# Residue replacements in a minibinder against a Wilnyevirus billnye helix-turn-helix DNA binding domain protein

Target sequence: MSKPLSMAVSELTIRDGYGRVSKRYRMVRSNDIIKCLMTVSESSNEKHTQENIRKVIDMILDLNPNV

Starting binder sequence: MLEIELPMQYNDGSSSTISMREIPLDDGYVLVAFKIIMIDENGNKSIKAFVILQDGDKSIEVPMDYKDEEFIKLFEDPEIAKKSAEKIAKKILN

Computed backbone of the complex, before any changes:
């Protein structure tokens, strides 16, 4: 039996190279967090950044396998 | 410098926070710092910490002590974080 979907209140902060907040997202569901991270990854042309964002997604899935 | 801070609250009352920071270094390396804070529904806390030193297609994952001051500095102001990341990278490569 799978675990019910979790509700998450989360704020994803992305900073530019000067330390300023360049993007801020507020999300209420883990699936929305994953979608946002996939969008950030797809907008990046840096392979290492895409790989590191994938690691974050994998961590979310490990912490909450129902998402 | 990419930084992700992601606090998550789950329906069972537990929570987690994933922190990631990519720190470009001199000579083309990138040090990536990860910290995961987990708090169960009873308030018990655990923390996982590690870094990944990236050189193009190659990477080295190194567990870190979350209480280590050089690791803690990786999440401070970018200038402080870069100095600590350079020190940590030298230790890994040595």
């Amino acid at each position: 039996m799978s675990k019910p979907l979790s509700m998450a209140v989360s704020e994803l902060t992305i900073r530019d190279g000067y330390g300023r907040v360049s993007k801020r997202y507020r999300m209420v569901r883990s699936n929305d967090i994953i979608k946002c991270l996939m969008t950030v990854s797809e907008s990046s042309n840096e392979k290492h950044t895409q790989e590191n964002i994938r690691k974050v997604i994998d961590m979310i899935l490990d912490l909450n396998p129902n998402v | 410098m990419l930084e992700i801070e992601l606090p998550m609250q789950y329906n069972d009352g537990s929570s987690s926070t994933i922190s990631m920071r990519e720190i470009p270094l001199d000579d083309g390396y990138v040090l990536v710092a990860f910290k995961i804070i987990m708090i169960d529904e009873n308030g018990n806390k655990s923390i996982k910490a590690f870094v990944i030193l990236q050189d193009g297609d190659k990477s080295i994952e190194v567990p870190m002590d979350y209480k280590d001051e050089e690791f803690i500095k990786l999440f401070e102001d970018p200038e402080i974080a870069k100095k600590s990341a350079e020190k940590i990278a030298k230790k890994i490569l040595n």

All structures and binding effects here were computed rather than measured, and may be mistaken.

## Design 1: Ile4→Met and Leu6→Phe

In the binder's first strand, Ile4 grazed target Leu12, Thr13, Leu37 and Ile53, while Leu6 packed against target Leu12, Ile33 and Ile60. The variant was predicted to be a weaker binder than the starting design, which remained the incumbent. It could not be placed reliably on the target. This hydrophobic patch may be sensitive to side-chain shape, though either replacement could have been responsible.

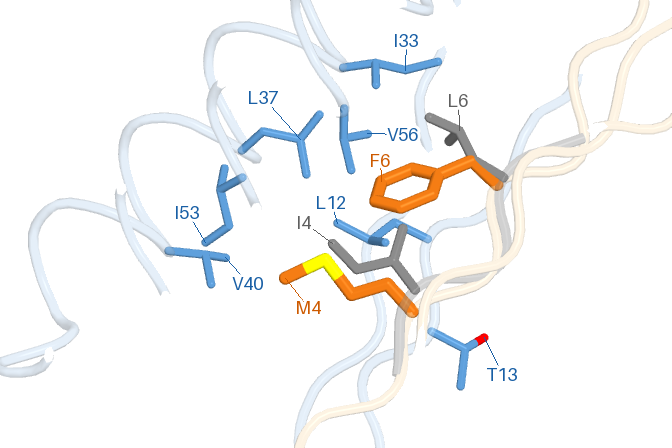
Ile4→Met and Leu6→Phe near target Leu12, Ile33 and Leu37, with old side chains gray, new ones orange and target residues blue. In every panel, a dashed line is a polar contact in that particular model; the description keeps to bonds found in a majority of the models.

## Design 2: Gln9→Lys

Binder Gln9, in the same strand, lay at the margin of target Met7, Ala8 and Val9. The change was computed to be neutral for binding and was not kept. Lysine only brushed target Ser6 and Met7, apparently finding no partner for its charge.

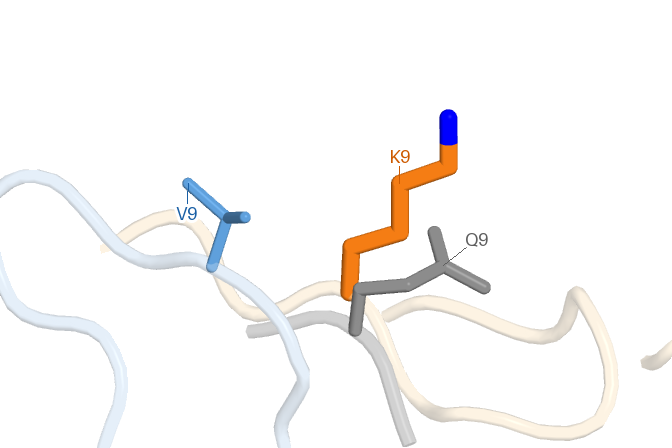
Gln9→Lys beside target Val9.

## Design 3: Asp57→Glu

Binder Asp57, in a loop, made slight contact with target Lys47. The replacement was expected to leave binding unchanged, and aspartate stayed. Despite its longer reach, glutamate formed no persistent contact with the target.

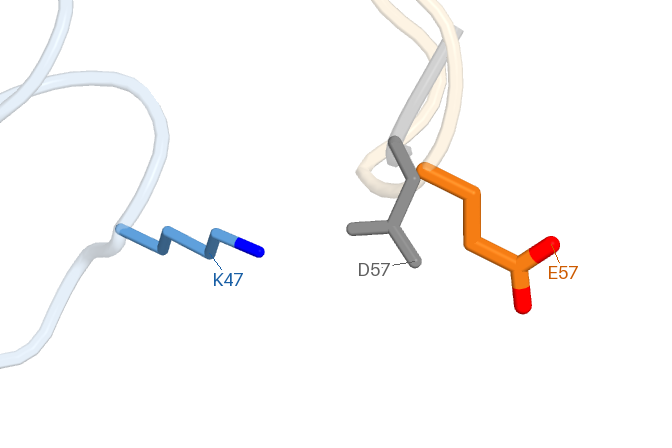
Asp57→Glu beside target Lys47.

## Design 4: Glu22→Asp

Binder Glu22, in the second strand, hydrogen-bonded to target Thr49 and Asn52 and packed against Thr49. Prediction placed the variant below the incumbent, and it was dropped. No dependable binding mode emerged. Aspartate keeps the charge but is one methylene shorter, so these bonds probably depended on reach.

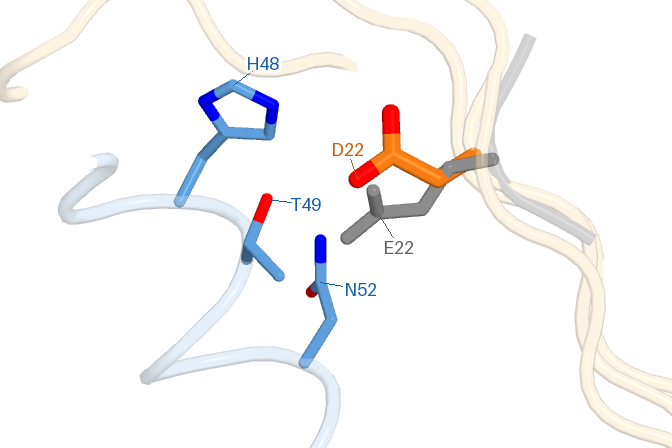
Glu22→Asp near target His48, Thr49 and Asn52.

## Design 5: Val32→Gln

Binder Val32, in the third strand, rested against target Asn52. The variant was modelled as a weaker binder and set aside. Its position on the target was uncertain, perhaps because the longer, polar side chain lacked room against the target helix.

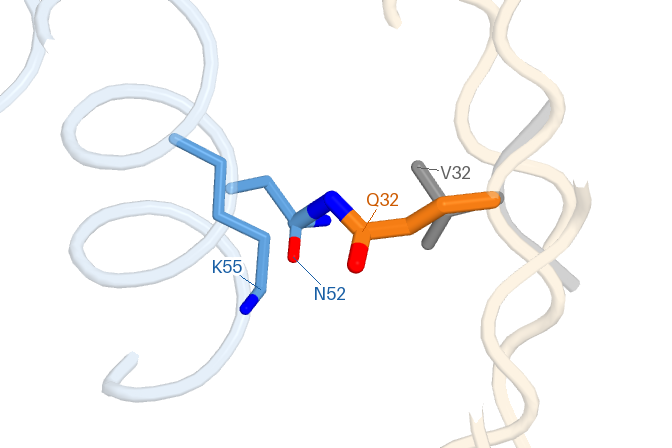
Val32→Gln near target Asn52 and Lys55.

## Design 6: Glu22→Leu and Gln54→Lys

Binder Glu22 hydrogen-bonded to target Thr49 and Asn52, and Gln54, in the fourth strand, also bonded to Asn52. The change was predicted to hurt binding severely and was rejected. The complex could not be modelled with confidence. Leucine cannot make glutamate's side-chain hydrogen bonds, a plausible cause given design 4, but the lysine's share was not separated.

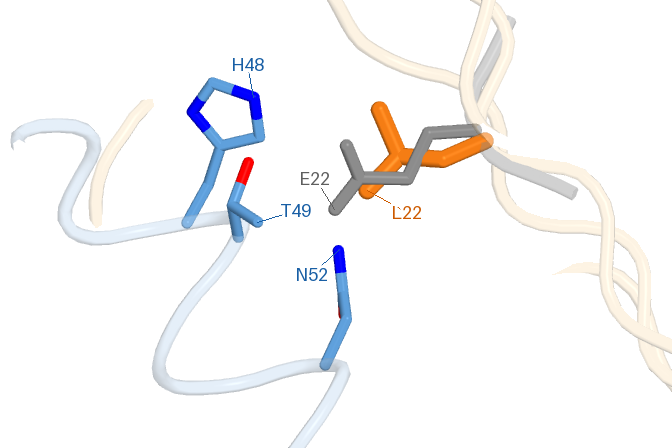
Glu22→Leu near target His48, Thr49 and Asn52, with the variant laid onto the earlier design's pose.

## Design 7: Glu3→Ala and Tyr10→Phe

In the binder's first strand, Glu3 packed and formed a salt bridge with target Arg15, and Tyr10 lay against target Ser6. The pair was expected to strengthen binding and became the incumbent.

Ala3 still packed on Arg15 and made a backbone-to-backbone hydrogen bond with it, while Phe10 settled against target Leu5 and Met7. Binder Asn11 lost its packing on target Ser6, and binder Ile18 on target Ile60. Strand pairing and a more hydrophobic ring may have outweighed the lost salt bridge, though neither replacement was tested alone.

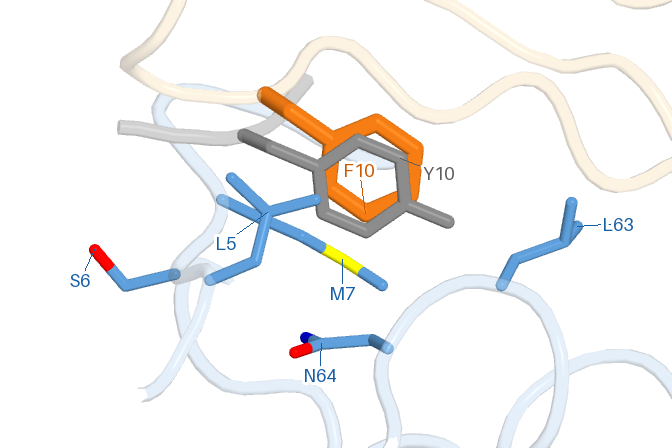
Tyr10→Phe near target Leu5, Ser6 and Met7.

## Design 8: Ile4→Ala and Asn11→Ser

Binder Ile4 lightly touched target Leu12, Thr13, Ile14, Leu37, Ile53 and Val56. Binder Asn11, in a loop, hydrogen-bonded to target Ser6, including backbone to backbone. Modelling put the variant far below the incumbent, and it was discarded. It had no reliable placement. Alanine may have left a hydrophobic cavity, serine may have disturbed the bonds to Ser6, or both.

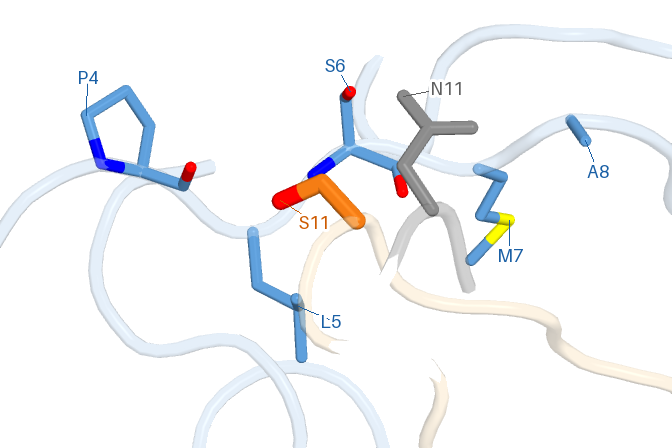
Asn11→Ser near target Ser6, Met7 and Ala8, with the variant laid onto the earlier design's pose.

## Design 9: Gln54→Glu

Binder Gln54 hydrogen-bonded to target Asn52. The variant was a weaker predicted binder, so glutamine stayed. Glutamate preserved that bond, and binder Pro78 gained packing on target Tyr18, so the contacts did not explain the decline. Repulsion from nearby target Glu51 was one possibility.

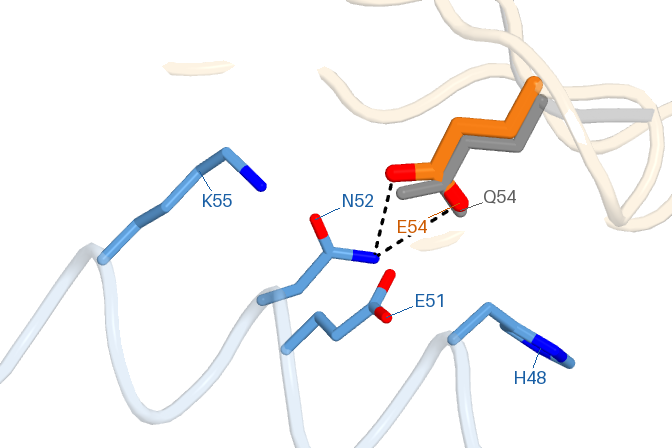
Gln54→Glu near target His48, Glu51, Asn52 and Lys55.

## Design 10: Val32→Ala

Binder Val32 packed against target Asn52. The change was computed to help binding and was carried forward.

Alanine only grazed Asn52, but binder Phe34 gained packing on target Asn52 and Val56, and binder Ile18 regained target Ile60. Binder Ile52 lost its packing on target Lys55. A smaller residue probably let the sheet settle against the helix, consistent with the poor result for glutamine here.

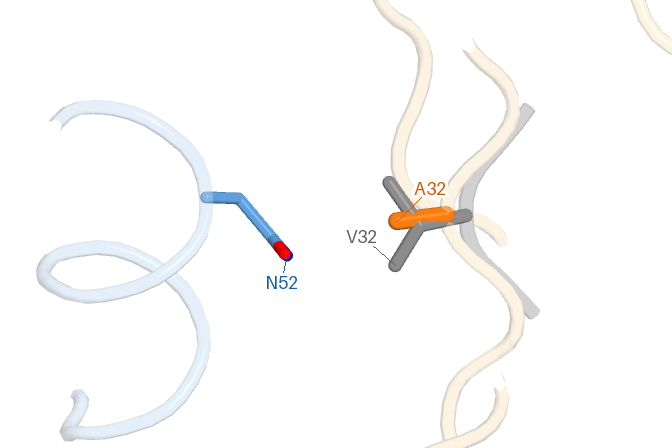
Val32→Ala beside target Asn52.

## Design 11: Ser59→Asn and Pro78→Asn

Binder Ser59, in the fifth strand, skirted target Glu51, and Pro78, in the second helix, skirted target Gly17. Binding was expected to stay about the same, and neither replacement was retained. Asn59 hydrogen-bonded to Glu51, whereas Asn78 had no lasting contact. A peripheral hydrogen bond may add little because it competes with water.

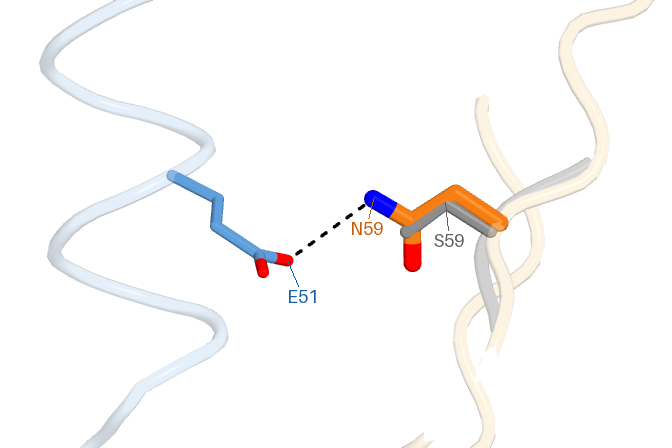
Ser59→Asn beside target Glu51.

## Design 12: Pro7→Lys and Glu61→Asn

Binder Pro7, in the first strand, made a backbone hydrogen bond to target Ser10. Binder Glu61, in the fifth, formed a salt bridge with target Lys55. Prediction placed the variant above the incumbent, which it replaced.

Lys7 bonded backbone to backbone with target Glu11, and Asn61 merely brushed Lys55. New packing joined binder Ile4, Gln9 and Asn11 to target Leu37, Val9 and Ala8, respectively. Proline lacks a backbone NH, so its removal may have improved strand pairing, although the two effects were not separated.

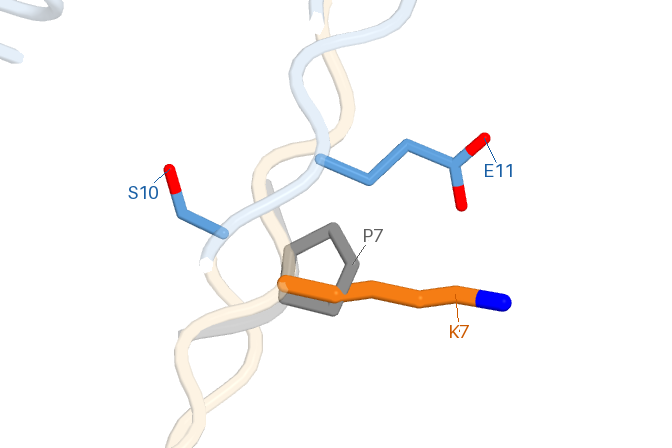
Pro7→Lys near target Ser10 and Glu11.

## Design 13: Phe10→Tyr and Ser16→Ala

Binder Phe10 packed on target Leu5, Ser6 and Met7, while Ser16, in the second strand, grazed target Leu63. The variant was predicted to be about as effective a binder as the incumbent and was not adopted.

Tyr10 packed on target Met7 and Asn64 and hydrogen-bonded to Asn64, while Ala16 remained marginal. Binder Asn11 gained a bond to the target Ser6 backbone, but binder Met8 lost its packing on Leu63. These shifts may have cancelled, and they cautioned against crediting phenylalanine alone for design 7.

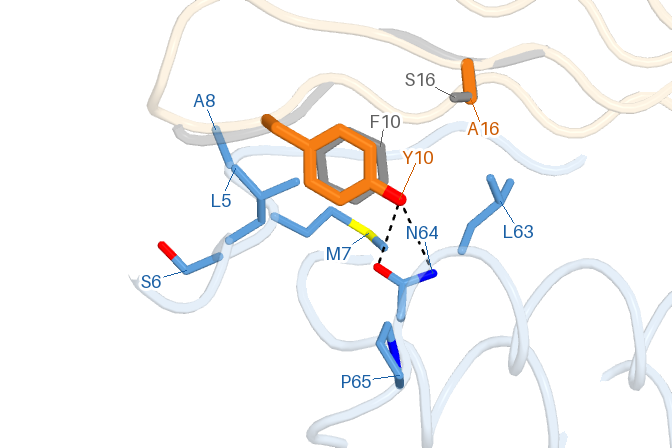
Phe10→Tyr and Ser16→Ala near target Leu5, Met7, Leu63 and Asn64.

## Design 14: Ser16→Asn and Gly56→Met

Binder Ser16 and the loop residue Gly56 made glancing contact with target Leu63 and Lys47, respectively. The change was modelled as harmful to binding and was not kept.

Asn16 packed on Leu63 and binder Phe10 reached target Asn64, but binder Met8 and Ile36 both lost their packing on Leu63. Met56 found no stable partner. A polar group may have displaced better hydrophobic contacts, or losing glycine may have strained the loop.

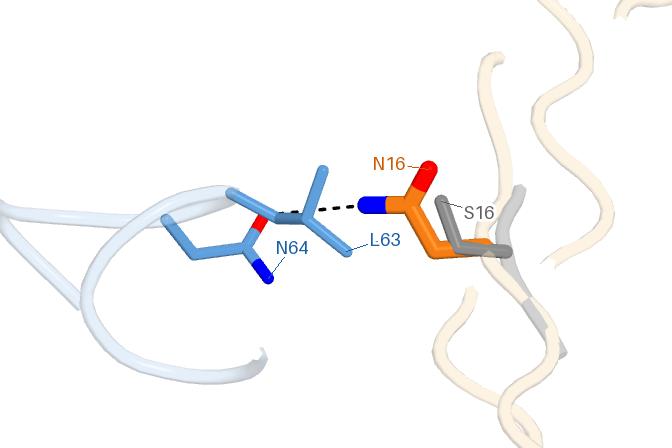
Ser16→Asn near target Leu63 and Asn64.

## Design 15: Phe34→Lys

Binder Phe34, in the third strand, covered target Asn52, Lys55, Val56 and Met59. The replacement was expected to weaken binding, and phenylalanine stayed.

Lysine packed only on Lys55, and binder Phe50 lost its packing on Lys55 and Met59. The ring probably anchored a hydrophobic cluster on this helix, whereas lysine offered less surface and brought like charges together.

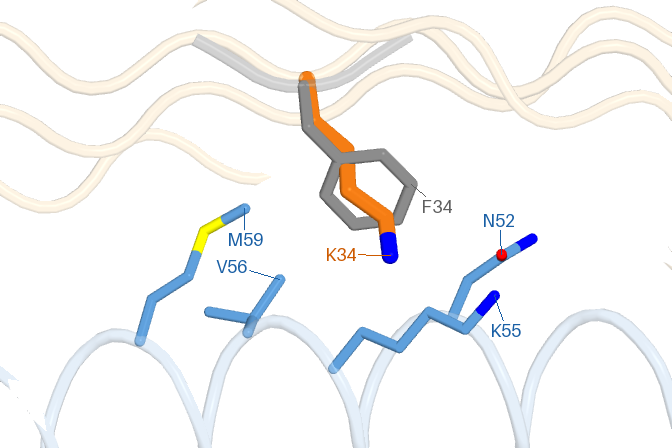
Phe34→Lys near target Asn52, Lys55, Val56 and Met59.

## Design 16: Leu2→Ile and Gln54→Lys

Binder Leu2, in the N-terminal loop, brushed target Ile14, Arg15 and Thr49. Binder Gln54 packed on target His48 and hydrogen-bonded to target Asn52. Modelling put the variant above the incumbent, and both replacements were kept.

Ile2 packed on target Thr49 and Ile53. Lys54 gave up the Asn52 bond but packed on His48 and target Glu51, forming a salt bridge with the latter. Binder Asp57 also gained a salt bridge with target Lys47. Both closer packing and charge pairing may have contributed. A preference for positive charge at position 54 would fit design 9, and would point to Glu22→Leu as the liability in design 6.

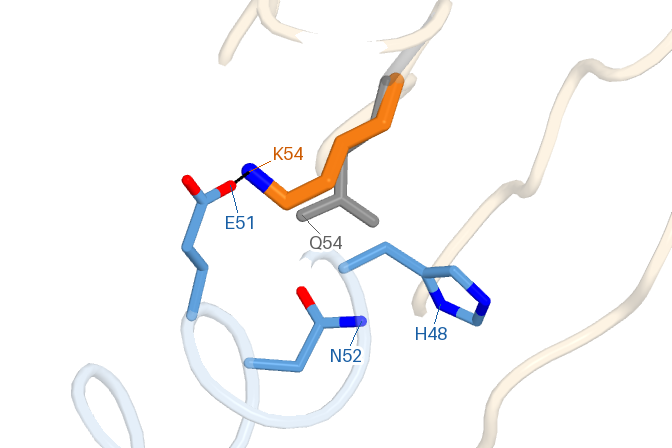
Gln54→Lys near target His48, Glu51 and Asn52.

## Design 17: Ile4→Thr and Glu22→Lys

Binder Ile4 lightly contacted target Leu12, Thr13, Ile14, Leu37 and Ile53, while Glu22 hydrogen-bonded to target His48, Thr49 and Asn52. The variant was computed to be a weaker binder and was rejected.

It docked differently, with Thr4 making no sustained contact and Lys22 just reaching target Leu63. Charge reversal at a polar anchor, reduced hydrophobicity at position 4, or both probably disfavored the original arrangement.

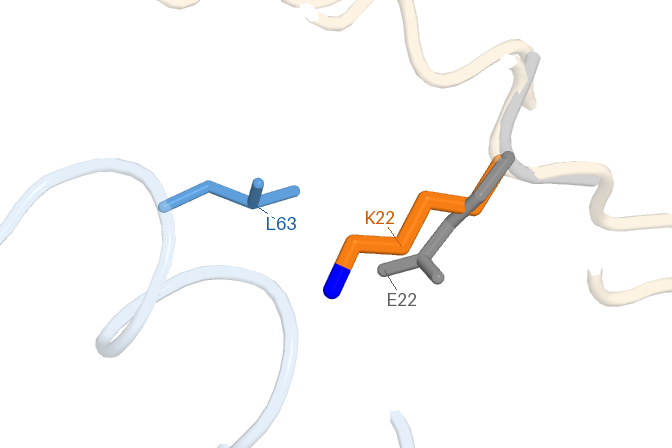
Glu22→Lys near target Leu63, with the old binder laid onto the new pose.

## Design 18: Phe10→Trp and Lys35→Ile

Binder Phe10 packed on target Leu5, Ser6 and Met7, and Lys35, in the third strand, grazed target Met59. The change was predicted to hurt binding and was dropped.

Trp10 kept the ring's contacts and added target Leu63 and Asn64, while Ile35 made no consistent contact. Binder Met1 and Asp12 gained packing on target Gly17 and Leu5, respectively, but binder Asn11 lost target Ala8 and binder Phe34 lost Met59. Either replacement may have shifted the sheet, trading central packing for peripheral contacts.

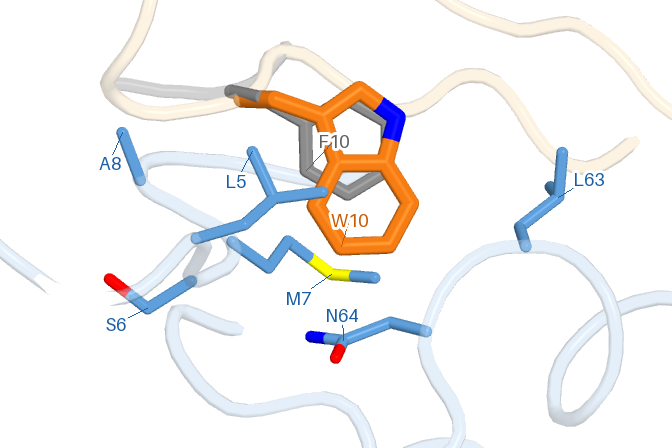
Phe10→Trp near target Leu5, Met7, Leu63 and Asn64.

## Design 19: Ala3→Glu and Ala32→Val

Binder Ala3 shared a backbone hydrogen bond with target Arg15, and Ala32 grazed target Asn52. Restoring the two starting residues was expected to weaken binding greatly, and both alanines stayed.

Glu3 kept the backbone bond and packed on Arg15 without a salt bridge, and Val32 again packed on Asn52. Binder Ile4 gained packing on target Ile53, and binder Lys54 a hydrogen bond to Asn52. However, binder Met8, Phe10 and Phe34 lost packing on target Leu63, Ser6 and Val56, respectively. Valine probably obstructed close approach, as design 10 suggested, while the contribution of Glu3 remained unresolved.

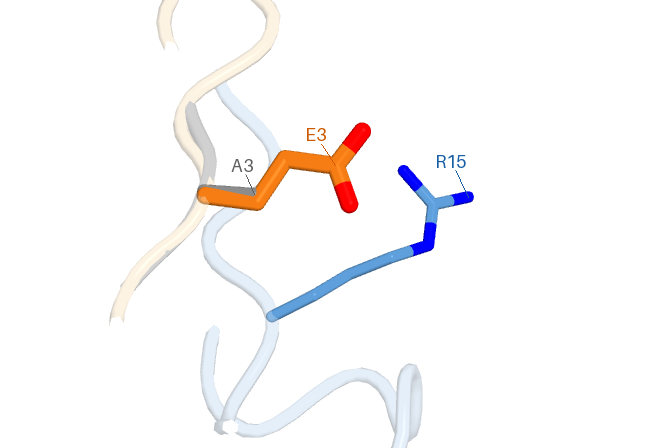
Ala3→Glu beside target Arg15.

## Final design

Design 16 was the best overall, with a confidently modelled interface and far better predicted binding than the start. It carried Leu2→Ile, Glu3→Ala, Pro7→Lys, Tyr10→Phe, Val32→Ala, Gln54→Lys and Glu61→Asn.

Final binder sequence: MIAIELKMQFNDGSSSTISMREIPLDDGYVLAAFKIIMIDENGNKSIKAFVILKDGDKSINVPMDYKDEEFIKLFEDPEIAKKSAEKIAKKILN

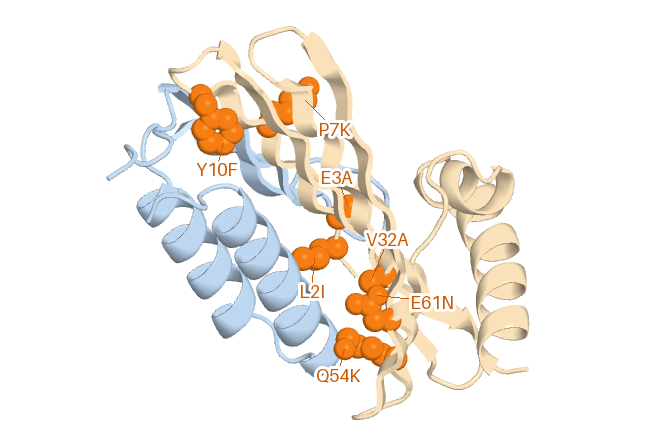
The whole final complex, with the target pale blue, the binder pale orange and side chains that differ from the start as orange spheres.

## What the target favored

The predictions favored a binder strand paired along target Ser6 to Gly17, with alanine at binder position 3, no proline at 7 and asparagine at 11. Its hydrophobic residues were Ile2, Ile4 and Leu6, facing target Ile53, Leu37 and Leu12, and Phe10 against target Leu5 and Met7, where tyrosine also seemed tolerable. These preferences came from paired replacements and were therefore tentative.

Against the target helix, single replacements supported glutamate at binder position 22 for hydrogen bonding, a small residue at 32, and phenylalanine at 34 over target Val56 and Met59. Binder Met8, Ile18, Met20, Ile36, Met38 and Phe50, never varied, extended the hydrophobic cover as far as target Leu63. Lysine at binder position 54 appeared to suit target Glu51.

The predictions disfavored shortening binder Glu22, bulk at position 32, lysine at 34 and negative charge at 54, and every variant that altered Ile4 fared worse. Extra peripheral contacts offered little predicted benefit, especially when central packing was lost.